Designing a minibinder for a mosquito galectin

The target is a galectin from Culicidae, possibly a single domain of it: MSKRPFTAQLPRTPEYGDEILIRGKLKSDARNFSVNFCLPRPAQVPDGQSPPHIAYHFRTIFHDDGSSAVIHNWKNSVWQAETVEENYWMVDRNEKFTLIFRFHEEVFKVFAEDTQHTPDYEFGHQLPVEAITLIELWDDIEYVEEIAFKYRNADR

The starting minibinder is: MKLEWIALNPEDFADMPLEELLEALRLGEYTDIEIEYLFDEDGNPAIIVYFPIEEDDETYYIRFIYDDDGDFELFVYDENGELLFSYEKKR

Structure prediction before any mutation:
């Protein structure tokens, strides 16, 4: 069977202070997990193809030798230059996770489990945040329980 | 979008695609819209769109529920959480 992502359409385009919360579980033997913040698909692009414009691609990889990494990228018709960082957030694939993305003025802020600490990762805005309409979750997911979109008032 | 219009025309929303509902809410300038995707064991989503309406010095809470089977539910609550109106359409 061909693999397809879990998808969630945003209730409106993001504003600074808004958050996306994801709850789920990766497969215990997961090798890849990705979150995409997608712009609208141009009419010329068939539905079966990858989105051409991704404002933020957050990828976690696990290697057979037990090492792992987080890869940040974005896509503007083609994938851009990766930024690779150590995986601090998904240490036990046997456990359920909560992952939170906050839209900040200069960066996406990524938090594992809750927001009561400094961000685990940050990624600079490469495409307009106000153009993001869709979230995709890809790869070795056992299940997704929830994707929630939380508006924040501008004063937050 | 007025509370009375929602209560009198629930079928208009039942056949409305989610994207169209979201656009209508944006045009109505609702600012406290929440959306949740809750997935069952098979990965099928239930989509809940929730927002308040201020009318005549009272607050009402509107909930639209779209599920994977195409079923639709609409709930209207007063500020105390009392259910005032509901509508359901199965497909």
């Amino acid at each position: 069977m061909s693999k397809r992502p879990f998808t969630a359409q945003l209730p409106r385009t993001p504003e600074y202070g808004d958050e996306i919360l994801i709850r789920g579980k990766l497969k215990s033997d997961a090798r890849n997990f990705s979150v995409n913040f997608c712009l609208p698909r141009p009419a010329q692009v068939p539905d079966g193809q990858s989105p051409p414009h991704i404002a933020y691609h957050f990828r976690t990889i696990f290697h057979d030798d037990g090492s792992s990494a987080v890869i940040h990228n974005w896509k503007n018709s083609v994938w851009q230059a990766e930024t690779v960082e150590e995986n601090y957030w998904m240490v036990d694939r046997n456990e359920k996770f909560t992952l939170i993305f906050r839209f900040h003025e200069e960066v996406f802020k990524v938090f594992a489990e809750d927001t009561q600490h400094t961000p685990d990762y940050e990624f600079g805005h490469q495409l307009p945040v106000e153009a993001i309409t869709l979230i995709e979750l890809w790869d070795d997911i056992e299940y997704v329980e929830e994707i929630a979109f939380k508006y924040r008032n501008a004063d937050r | 979008m007025k509370l009375e219009w929602i209560a009198l025309n629930p079928e208009d929303f039942a056949d409305m695609p989610l994207e169209e509902l979201l656009e209508a809410l944006r045009l109505g300038e609702y600012t406290d819209i929440e959306i949740e995707y809750l997935f069952d064991e098979d990965g099928n989503p239930a989509i809940i769109v929730y927002f308040p309406i201020e009318e005549d010095d009272e607050t009402y809470y509107i909930r639209f529920i779209y599920d994977d089977d195409g079923d639709f539910e609409l709930f209207v609550y007063d500020e105390n959480g009392e259910l005032l109106f509901s509508y359901e359409k199965k497909r």

Every structure and binding outcome described here is inferred by computation, and none has been measured.

What does D12K/I33V/I35V do to the starting design? The candidate outperforms it in silico and becomes the incumbent. The start has no reliable predicted placement, but now the binder's first strand pairs with a target strand. Binder V33 and V35 form backbone hydrogen bonds with target Y151 and F149, respectively, and V35 rests against target P11 and F149. Valine suits strands and is smaller than isoleucine, so it may let the backbones approach. Binder K12, in a loop, makes no lasting contact, though the three effects cannot be separated.

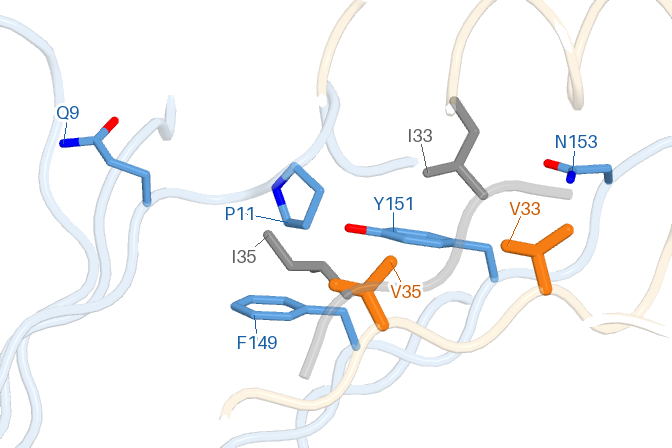
I35V and I33V near target P11, F149 and Y151, with old side chains gray, new ones orange and target residues blue. In every panel, a dashed line is a polar contact in that particular model; the discussion ignores those that don't recur across predictions.

How does D32S/F39Y/P45R fare? It underperforms badly in silico, and the model cannot place it with confidence. In the incumbent's first strand, D32 grazes target Y151 and F39 lies against target V144, E146 and I147, while P45, in its second strand, has no persistent contact. Any of the mutations could be responsible.

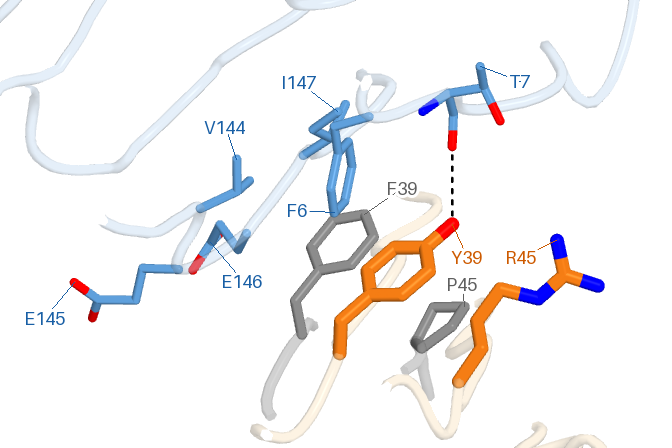
F39Y and P45R, shown with target F6 and V144 through I147.

What follows from E29N/V35D/E36Y? This candidate also underperforms by a wide margin, with no dependable bound structure. Binder E29 only brushes target A154, and replacing binder E36 should ease repulsion from target E146. Suspicion therefore falls on V35D, which puts a charge against nonpolar target P11 and F149, where shedding water would be costly.

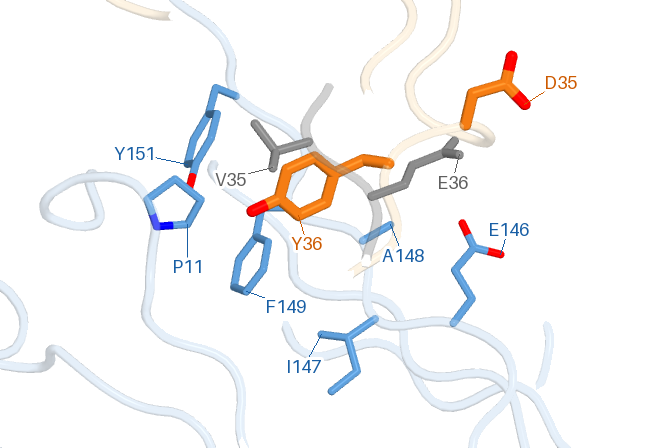
V35D and E36Y laid onto the incumbent's pose, near target P11, E146 and F149.

How does L22F/V35A/Y37S compare with the incumbent? In silico it underperforms severely and finds no convincing placement. Binder L22, in the first helix, had leaned on target P11, as had binder V35. Binder Y37 had covered target A8 and F149 and hydrogen-bonded to the backbone of target Q9. Shrinking both strand residues probably removes too much packing, although the bulkier helix residue may also interfere.

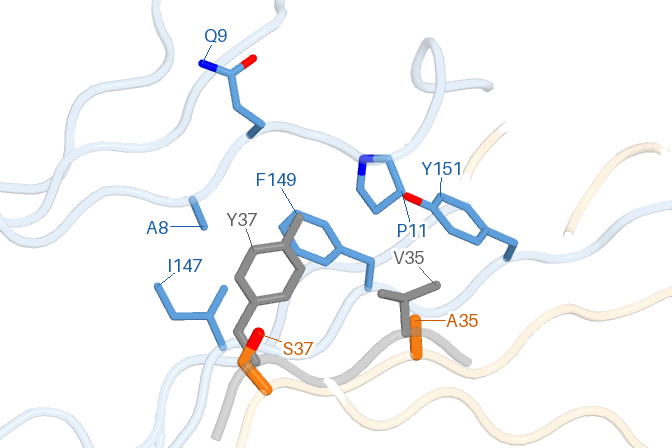
Y37S and V35A laid onto the incumbent's pose, near target A8, Q9, P11 and F149.

What happens with F39A alone? The candidate greatly underperforms, and its position on the target becomes uncertain. Alanine could still make the backbone hydrogen bond to target E145, but it cannot replace the ring lying across target V144, E146 and I147. Strand pairing here apparently needs side-chain support.

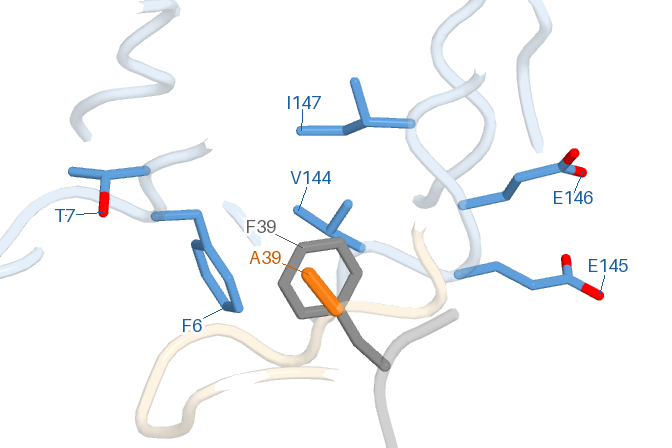
F39A laid onto the incumbent's pose, beside target V144 through I147.

And with F39Y alone? This mutation outperforms the incumbent by a large margin in silico and is carried forward. Tyrosine keeps the earlier packing and backbone bond while also pressing against target F6 and E145, and binder Y37 gains contact with target P11. A ring with a polar tip plausibly suits this mix of nonpolar and acidic residues. The loss with D32S/F39Y/P45R now points toward the other two mutations, or the combination.

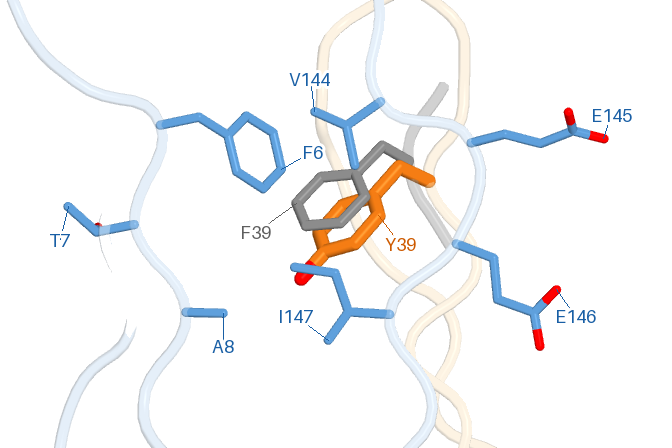
F39Y among target F6, V144, E145, E146 and I147.

Where does G28L/D32S/V33F land? It underperforms heavily, leaving no trustworthy model of the complex. In the incumbent, D32 and V33 both pair with the backbone of target Y151, while loop residue G28 has no stable partner. Losing a flexible glycine or altering this end of the strand could disturb that pairing.

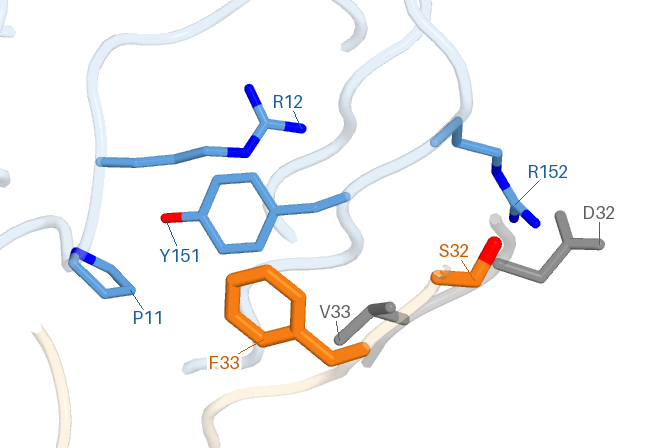
V33F and D32S near target P11, R12, Y151 and R152.

What about D32S/V33F/I48V? Again the candidate strongly underperforms in silico and lacks a reliable placement. Binder I48, in the second strand, had no regular contact with the target. Since binder G28 is intact here, the shared mutations opposite target Y151 become the likelier cause.

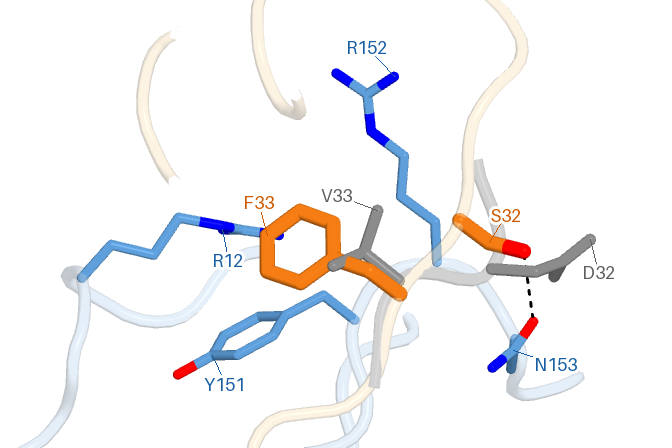
V33F and D32S beside target Y151, R152 and N153.

What is the effect of E36R? It outperforms in silico and gives a new incumbent. The glutamate on the binder's first strand sat near another negative charge, target E146, and arginine turns that repulsion into a salt bridge, the probable source of the gain. In the binder's helix, L22 also picks up target Y151, and R26 meets target N153.

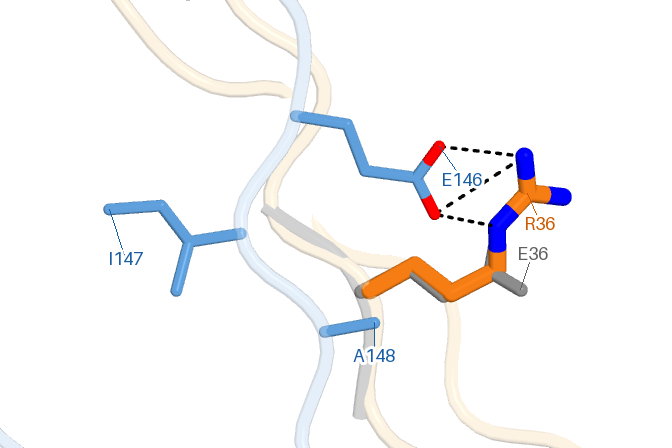
E36R next to target E146, I147 and A148.

How does E29R/D32E/V35G perform? It underperforms sharply, and the modelled binder shifts on the target. Binder G35 retains the backbone bond to target F149 but has no side chain to fit against target P11, F149 and Y151. Binder E32 loses aspartate's backbone bond to target Y151 and its salt bridge to target R152, while binder R29 stays unengaged. New contacts elsewhere, including binder V33 against target P11, do not compensate. Lost packing and glycine's poor strand preference are plausible causes, though D32E may share the blame.

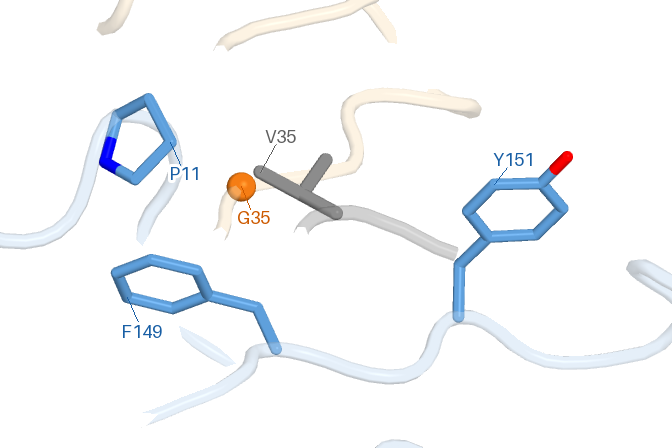
V35G facing target P11, F149 and Y151.

What comes of L25V/E29K/L38K? The candidate outperforms the incumbent in silico and replaces it. In the binder's helix, L25 only skimmed target N153, whereas V25 sits against target Y151. Binder K29 lightly meets target A154, and binder K38 gives up leucine's packing against target E146, remaining at the edge of that acidic patch. Backbone pairing extends, with binder G28 bonding to target D155 and binder D32 to target R152. These gains may outweigh the packing lost by binder L18 and L22 and the new proximity of binder R36 to the likewise positive target R23. No single mutation can take the credit.

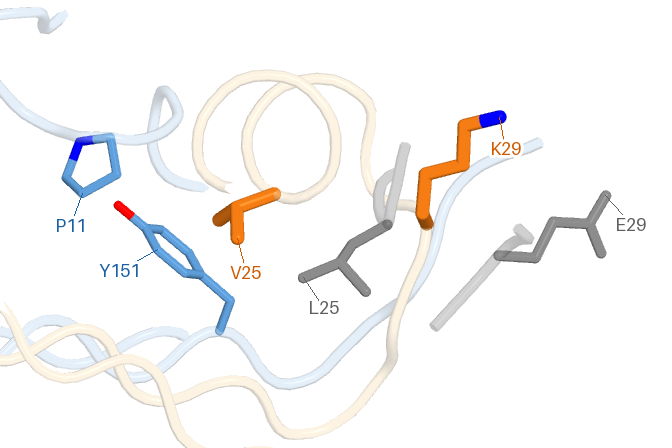
L25V and E29K with target P11 and Y151, the old binder laid onto the new pose.

How does D32S/V33F/N44R do on this background? It underperforms in silico. Binder F33 keeps its backbone bond and adds packing against target Y151, but binder S32 loses the backbone bonds to target Y151 and R152. Binder V25 leaves target Y151, and binder G28 parts from target D155, although binder T31 gains a backbone bond to target N153. Binder position 44 makes no sustained contact either way.

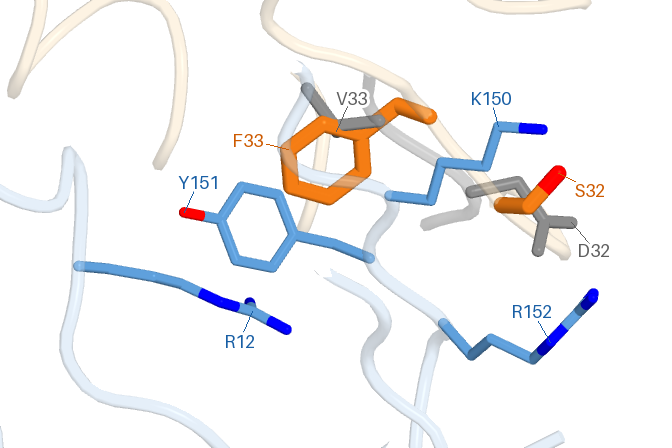
V33F and D32S alongside target K150, Y151 and R152.

What does V33F/Y66K/E82N yield? This candidate underperforms by a long way. Binder F33 again takes over target Y151 from binder V25, and backbone bonds from binder G28 to target D155 and binder D32 to target Y151 disappear. Binder positions 66, in the third strand, and 82, in a loop, do not engage the target, so contacts alone do not explain the size of the drop.

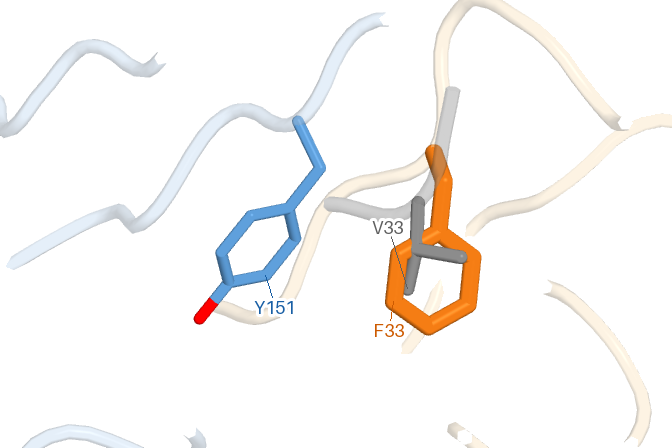
V33F beside target Y151.

What does V33F do by itself? It underperforms in silico, so valine stays. The new ring contacts target Y151, but binder V25 loses that contact, and binder G28 and D32 lose their backbone bonds to target D155 and R152. Smaller rearrangements, such as binder L22 returning to target P11, do not make up the difference. Phenylalanine seems to compete with the helix for the same target residue, showing how an added contact can come at a net cost.

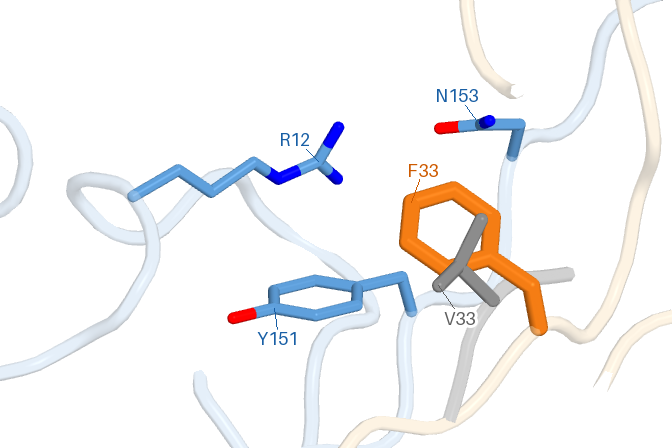
V33F with target R12, Y151 and N153.

How does D32S/V33F/I53V turn out? In silico, it underperforms drastically. Binder F33 again replaces binder V25 against target Y151, and binder positions 28 and 32 lose their backbone bonds, despite new bonds from the binder's loop to target N153. Binder position 53, in the second strand, has no lasting target contact, so the contacts leave unclear why the loss exceeds that of D32S/V33F/N44R.

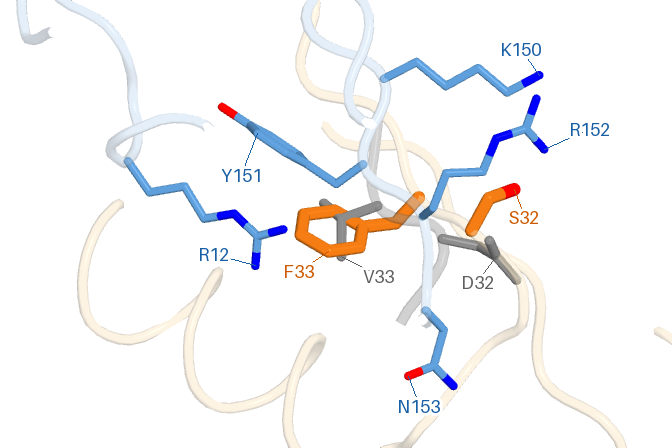
V33F and D32S near target K150 through N153.

The best design overall carries D12K/L25V/E29K/I33V/I35V/E36R/L38K/F39Y, far outperforms the start in silico and has a confidently predicted interface: MKLEWIALNPEKFADMPLEELLEAVRLGKYTDVEVRYKYDEDGNPAIIVYFPIEEDDETYYIRFIYDDDGDFELFVYDENGELLFSYEKKR

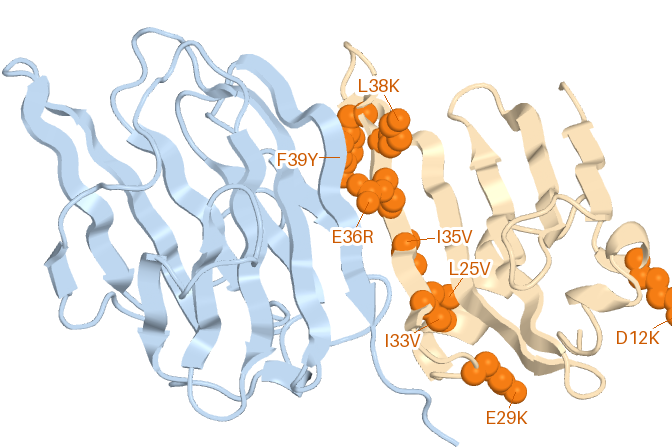
The final complex, with the target pale blue, the binder pale orange and side chains that differ from the start as orange spheres.

The predictions favor a binder strand that pairs with the target's backbone from E145 to R152 through binder positions 32, 33, 35, 37 and 39, with binder G28 extending the bonding to target D155. They favor valine at binder position 35 against target P11, tyrosine at 37 over target A8, P11 and F149, and an aromatic ring at 39, preferably tyrosine, across target F6 and V144 through I147. Arginine at binder position 36 complements target E146, and compact valines at 25 and 33 appear to suit the space around target Y151.

The predictions disfavor alanine at binder position 39, glutamate at 36 and phenylalanine at 33. Replacing binder D32, shrinking binder Y37, or making binder V35 smaller or charged also looks best avoided, although those mutations appear only in combination with others.